Q: The target is a DUF968 domain-containing protein, with this sequence: MGGNLANSKAESDYMSAVASLGCIACRKMGYEGTPAEIHHIGNRTMGKRSSNYDTIPLCPIHHRTGPDAVHMNKKVFEAQFGTELELLKETVELLKIWRDSFV

The starting design is this minibinder: MTLEELFYEILKELGLSDKLISILYSYFSEKAKKEGVSLDKDEISVGEFLMILLDAVAEVAKEYPDDEEIQDFKYDINNGNYIAKIIDKHMQ

In silico complex, binder last:
């Protein structure tokens, strides 16, 4: 395993930027800016270092606790909001727009 | 297989010419090096691949503003959600 005691600065900066986008599920419902936490999507093998770049922003309700949360019912979550891979692509696109707005 | 060969396979499935894929890979590899992203197919994630690919497409489209193939691809990749699935399929 390529185990890490801590994330690199680049990884931490990336995940902070992802979280700053706000919950991607709420955004698809028309609500921008909902405070989000980091969800690692399930397309990785154990021990891959770069899994911190396979992250999407979800509020606690859509991440962990709500009836349509990805951790509670992934099929319902994906039916409503798109697959985790689709949301990853949307997250990356939003990051590029966000970066371009501040440069 | 190498990341370069993987890159060609993915973009060939998306219907790009060999010439454009070669140009895009040149930009992709340079961007990955600048950002500290691994050029090893077993280390690069789908998210990193997407991040660098979108940057490379934007740069090539800017350098070749009259090339219909890159302009069409830039439009398709920005508006299509299937790209990550195709990338993930080839990285498995």
């Amino acid at each position: 395993m390529g185990g890490n005691l801590a994330n690199s600065k680049a990884e931490s900066d990336y995940m902070s930027a992802v979280a700053s986008l706000g919950c991607i599920a709420c955004r698809k419902m028309g609500y921008e800016g909902t405070p989000a936490e980091i969800h690692h999507i399930g397309n990785r093998t154990m021990g891959k270092r770069s899994s911190n770049y396979d992250t999407i922003p979800l509020c606690p309700i859509h991440h962990r606790t709500g009836p349509d949360a990805v951790h509670m019912n992934k099929k319902v979550f994906e039916a409503q909001f798109g697959t985790e891979l689709e949301l990853l692509k949307e997250t990356v696109e939003l990051l590029k727009i966000w970066r371009d707005s501040f440069v | 297989m190498t990341l370069e060969e993987l890159f060609y396979e993915i973009l060939k499935e998306l219907g790009l010419s060999d010439k454009l894929i070669s140009i895009l890979y040149s930009y992709f590899s340079e961007k990955a090096k600048k950002e500290g992203v691994s050029l090893d197919k077993d280390e690069i994630s789908v998210g990193e691949f997407l991040m660098i690919l979108l940057d490379a497409v934007a740069e090539v489209a800017k350098e070749y503003p009259d090339d219909e193939e890159i302009q069409d691809f830039k439009y398709d990749i920005n508006n299509g959600n299937y790209i990550a699935k195709i990338i993930d399929k080839h990285m498995q």

How does it sit on the target?

A: All structures and outcomes here are computed, not measured. The binder's helix 3 lays Val46, Leu50 and Leu54 along a target helix bearing Leu88, Lys89, Val92 and Lys96. Binder Glu48 and Met51 meet target Tyr53 and Tyr14. The end of binder helix 4 hydrogen-bonds to target Lys89, and helix 5 rests against target Leu85 and Glu86.

Q: In the first round, does S45T bind more tightly or more loosely than the start?

A: More loosely, by prediction. Binder Ser45, in the loop before helix 3, hydrogen-bonds to target Asp54. Threonine keeps the hydroxyl but adds a methyl that may crowd this junction. The variant cannot be placed reliably, so that is an inference.

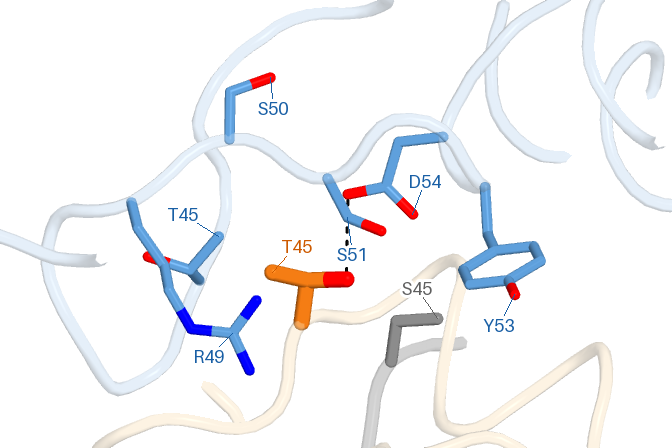
S45T near target Ser51, Tyr53 and Asp54, with the old side chain gray, the new one orange and target residues blue. In every panel, a dashed line is a polar contact in that particular model; the text follows the consensus of the predictions, so the two can differ.

Q: Is D55N a gain or a loss?

A: A predicted loss. Binder Asp55, on helix 3, forms a salt bridge with target Lys96. Asparagine has a similar shape without the charge, so losing that attraction is a plausible cause, though no dependable structure emerges.

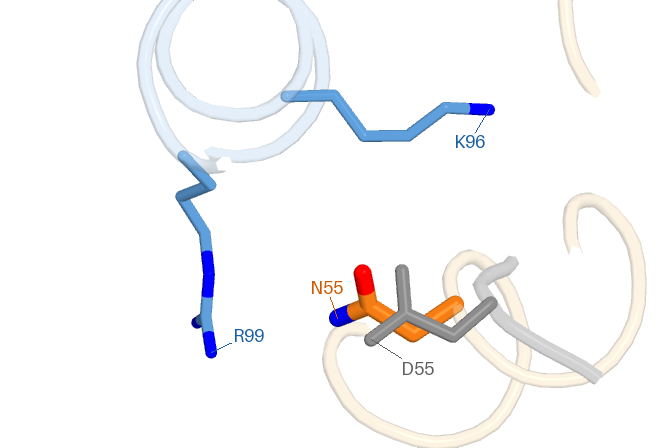
D55N with target Lys96 and Arg99.

Q: Does D88L hold the target more firmly?

A: No, less firmly, as modelled. Binder Asp88, on helix 5, hydrogen-bonds to target Asn43 and touches target Leu85. Leucine's placement is uncertain, but its side chain cannot supply that hydrogen bond.

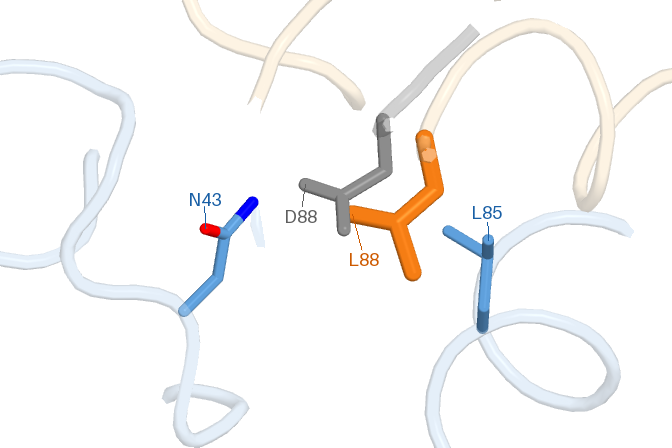
D88L with target Asn43 and Leu85.

Q: Does E48L/L50Y improve, impair or maintain binding?

A: It is predicted to impair binding. On binder helix 3, Glu48 lies against target Tyr53, while Leu50 nestles among target Leu88, Lys89 and Val92. Tyrosine may be too bulky for that space, but the new arrangement is unclear and this round cannot separate the mutations.

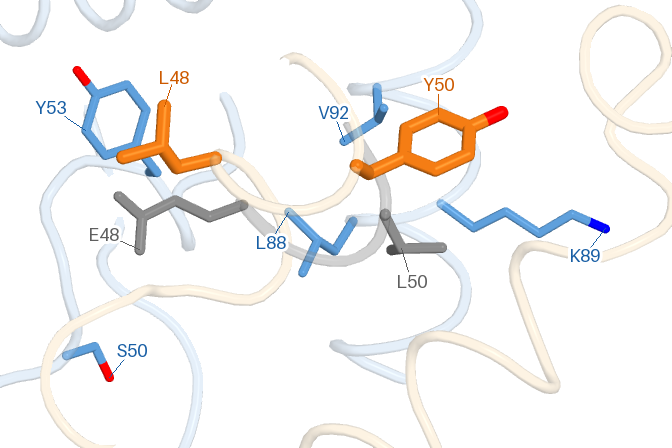
E48L/L50Y with target Tyr53, Leu88, Lys89 and Val92.

Q: Is binding tighter or looser with I44H/I77V?

A: Looser, in the prediction. Binder Ile44, in a loop, only grazes target Lys48, and binder Ile77, on helix 4, hydrogen-bonds to target Lys89 through its backbone. Either isoleucine might support the binder's own fold, but without a trustworthy complex the cause stays open.

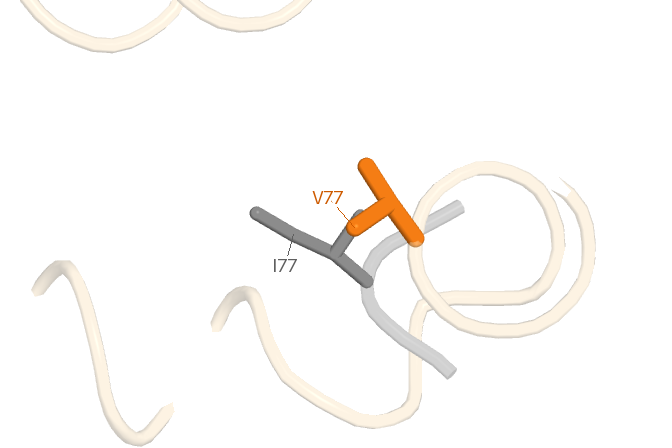
I77V, with no target residue close enough to draw.

Q: Does E9S come out as a gain or a loss?

A: A predicted gain, so this becomes the running best. Neither glutamate nor serine at this position on binder helix 1 touches the target steadily, and the contacts do not explain the result.

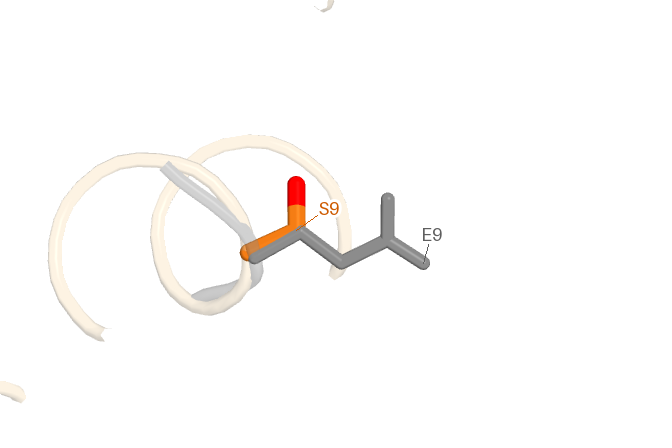
E9S, with no target residue near enough to show.

Q: With E9S kept, does L50E give a firmer hold?

A: No, a far weaker one is predicted, with no settled placement. Binder Leu50 sits against target Leu88, Lys89 and Val92. Burying a carboxylate in these largely nonpolar surroundings probably costs more than the lysine's charge could repay.

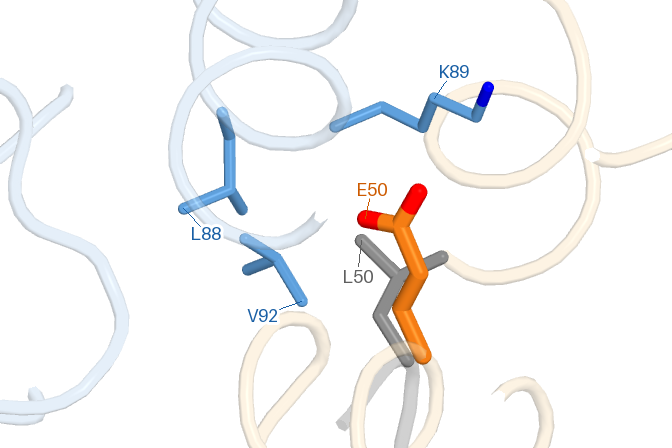
L50E laid onto the earlier design's pose, with target Leu88, Lys89 and Val92.

Q: What does E48L do to binding without L50Y?

A: It improves predicted binding and is carried forward. Binder Leu48 leans on target Tyr53 as the glutamate does, and an uncharged side chain may suit the ring better. This casts suspicion on L50Y in the earlier pair, although that variant also lacks E9S.

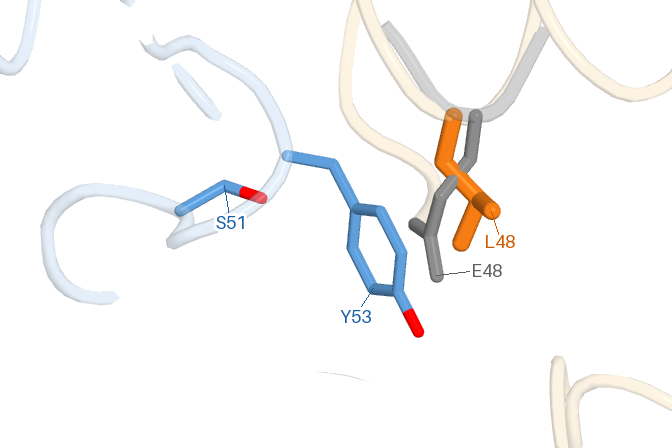
E48L with target Ser51 and Tyr53.

Q: Does E43A/M91F bind more tightly or more loosely than the running best?

A: Far more loosely, as computed. Binder Glu43, in a loop, has no lasting target contact, while binder Met91, on helix 5, touches target Met46. A rigid ring may fit badly where methionine can flex, but the complex is uncertain and neither mutation can be singled out.

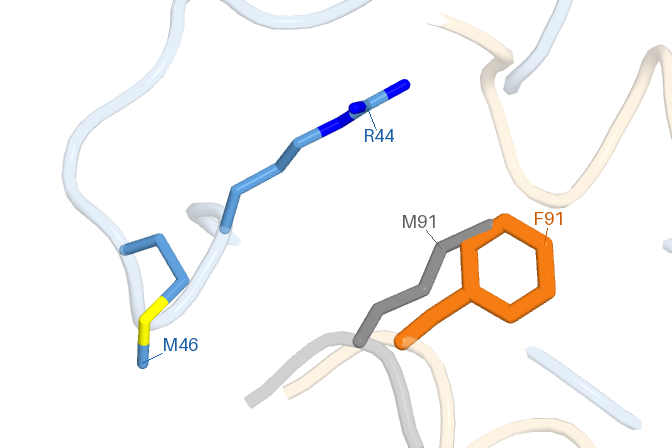
M91F with target Arg44 and Met46.

Q: And N78Q/K85V, gain or loss?

A: A large predicted loss. The backbone of binder Asn78, on helix 4, hydrogen-bonds to target Lys89, and binder Lys85, on helix 5, just brushes target Leu85. Glutamine could disturb the end of one helix, or valine, a poor helix former, could weaken the other. No reliable structure distinguishes these possibilities.

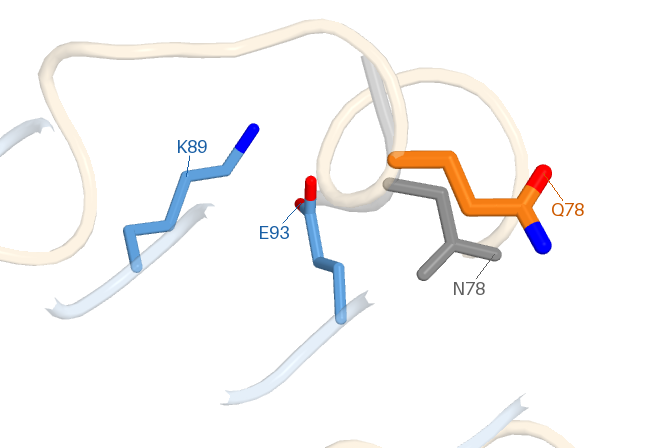
N78Q with target Lys89 and Glu93.

Q: Is the target held more firmly with G47A?

A: Yes, more firmly by prediction, and the mutation stays. Binder Ala47, on helix 3, keeps glycine's backbone hydrogen bond to target Asp54 and adds contact with target Tyr53 and Leu88. Its methyl probably fills a small gap and may steady the helix.

Elsewhere, the backbone of binder Val46 now bonds to target Asp54, binder Met51 reaches target Arg99, and binder Gln92 bonds to the backbone of target Asn43. Binder Ser45 loses its hydrogen bonds to target Ser51 and Asp54, and binder Asn81 its bond to target Glu90.

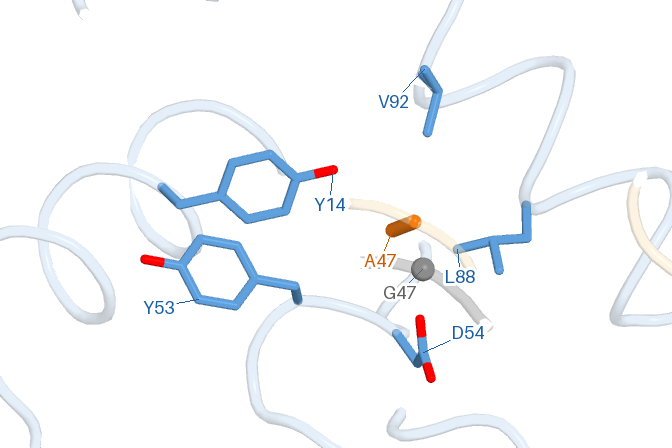
G47A with target Tyr14, Tyr53, Asp54, Leu88 and Val92.

Q: Does N81A help, harm or preserve binding?

A: It is expected to harm binding. Binder Asn81, on helix 5, rests against target Glu86. Alanine makes no steady target contact, presumably because it is too short.

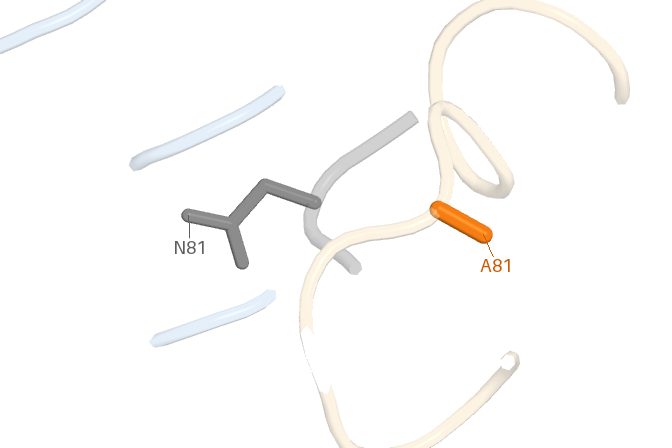
N81A, with the old binder laid onto the new pose and no target residue close enough to draw.

Q: Does I77P tighten or loosen binding?

A: It loosens predicted binding greatly. Binder Ile77 offers its backbone to target Lys89. Proline lacks the amide hydrogen a helix relies on and may distort helix 4, displacing that bond, though the variant's position is unresolved.

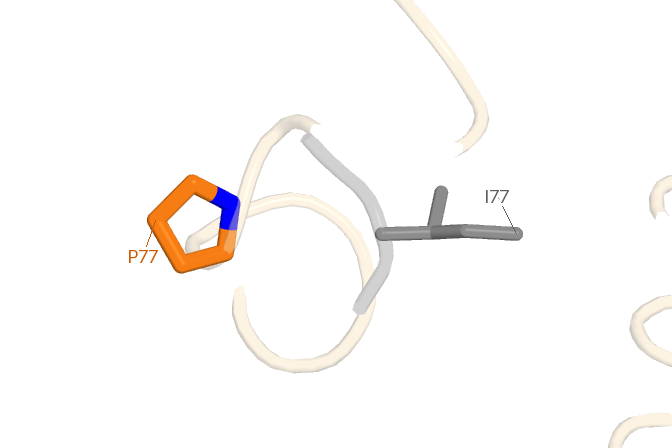
I77P laid onto the earlier design's pose, with no target residue near enough to show.

Q: Is L48V a gain or a loss for binding?

A: A loss, as modelled. Both side chains at binder position 48 touch target Tyr53. Valine is shorter and branches next to the backbone, so it may cover the ring less well or suit helix 3 less.

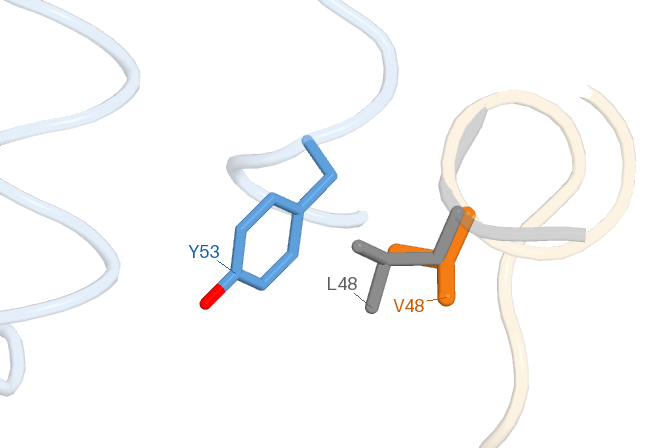
L48V with target Tyr53.

Q: Does M51F leave the target more firmly bound?

A: No, much less firmly, in the prediction. Binder Met51, on helix 3, touches target Tyr14, Val92 and Arg99; phenylalanine trades Tyr14 for target Lys96. Binder Asp88 gains a salt bridge to target Arg44, while binder Gln92 loses its bond to target Asn43. The stiff ring seemingly fits poorly and shifts the interface.

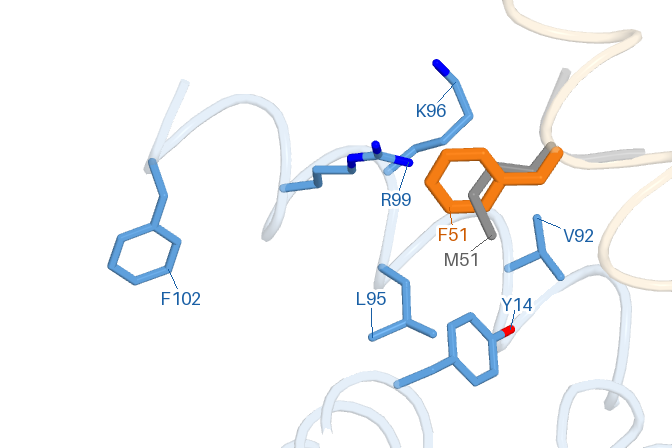
M51F with target Tyr14, Val92, Leu95, Lys96 and Arg99.

Q: Does L48Q improve, impair or maintain binding?

A: It improves computed binding and replaces leucine in the running best. Binder Gln48 still lies against target Tyr53. Binder Asn81 regains its hydrogen bond to target Glu90, and binder Met51 leaves target Arg99. Since glutamine beats leucine, which beats glutamate and valine, this site seems to reward reach without negative charge, more than greasiness itself.

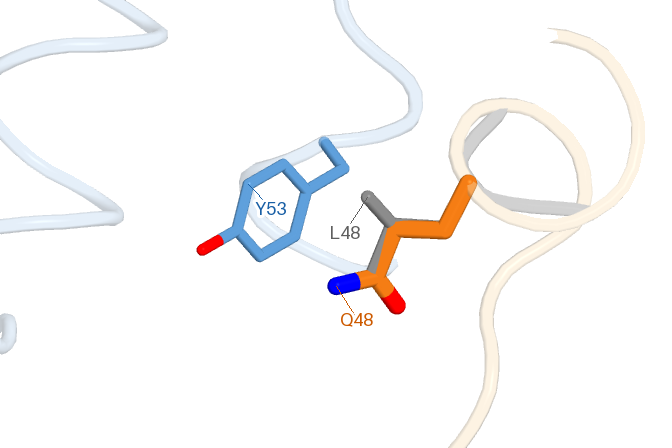
L48Q with target Tyr53.

Q: Does A84I/K85Y bind more tightly or more loosely?

A: More tightly, by prediction, and both helix 5 mutations are kept. Binder Ile84 retains alanine's contact with target Leu85 and also reaches target Lys89. Where binder Lys85 merely skims target Leu85, tyrosine lies across target Thr83, Leu85 and Glu86, hydrogen-bonding to the threonine and glutamate. Broader coverage probably helps, though neither mutation can be credited alone.

Meanwhile binder Met51 exchanges target Tyr14 for Leu95, binder Asn81 again loses its bond to target Glu90, and binder Asp55 comes near the like charge of target Asp100.

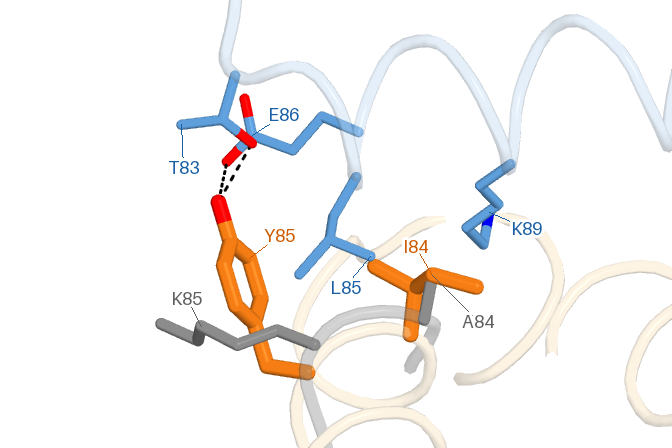
A84I/K85Y with target Thr83, Leu85, Glu86 and Lys89.

Q: Which design is best overall?

A: The one carrying E9S/G47A/E48Q/A84I/K85Y. It is predicted to bind far better than the start, with a confidently modelled interface. Its sequence is: MTLEELFYSILKELGLSDKLISILYSYFSEKAKKEGVSLDKDEISVAQFLMILLDAVAEVAKEYPDDEEIQDFKYDINNGNYIIYIIDKHMQ

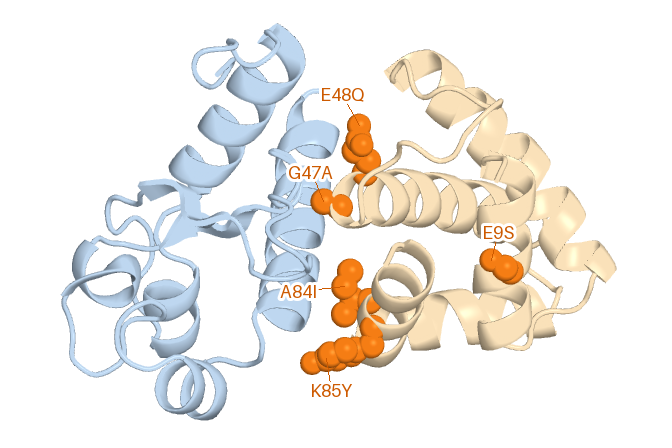
The whole final complex, with the target pale blue, the binder pale orange and side chains that differ from the start as orange spheres.

Q: What does this target want from a binder?

A: The predictions favor a closely fitted, mostly nonpolar face on binder helix 3. Ala47 fits against target Tyr53 and Leu88, while binder Val46, Leu50, Met51 and Leu54 cover the target helix from Leu88 to Lys96. Binder position 48 prefers a fairly long, neutral side chain against target Tyr53, with glutamine the best of those tried. On binder helix 5, Ile84 and Tyr85 are favored as a pair around target Leu85.

Polar contacts frame that core. Binder Asp55 pairs with target Lys96 and Arg99, binder Asp88 with target Asn43 and Arg44, and binder Asn81 touches target Glu86. The binder's backbone engages target Asp54 from positions 46 and 47, and target Lys89 from positions 77 and 80. Away from the interface, binder Ser9 is favored for no evident reason.

In the binder, the predictions argue most strongly against glutamate at 50, phenylalanine at 51, proline at 77, and the pairs E43A/M91F and N78Q/K85V. They also disfavor threonine at 45, short side chains at 48 and 81, and giving up the aspartates at 55 and 88.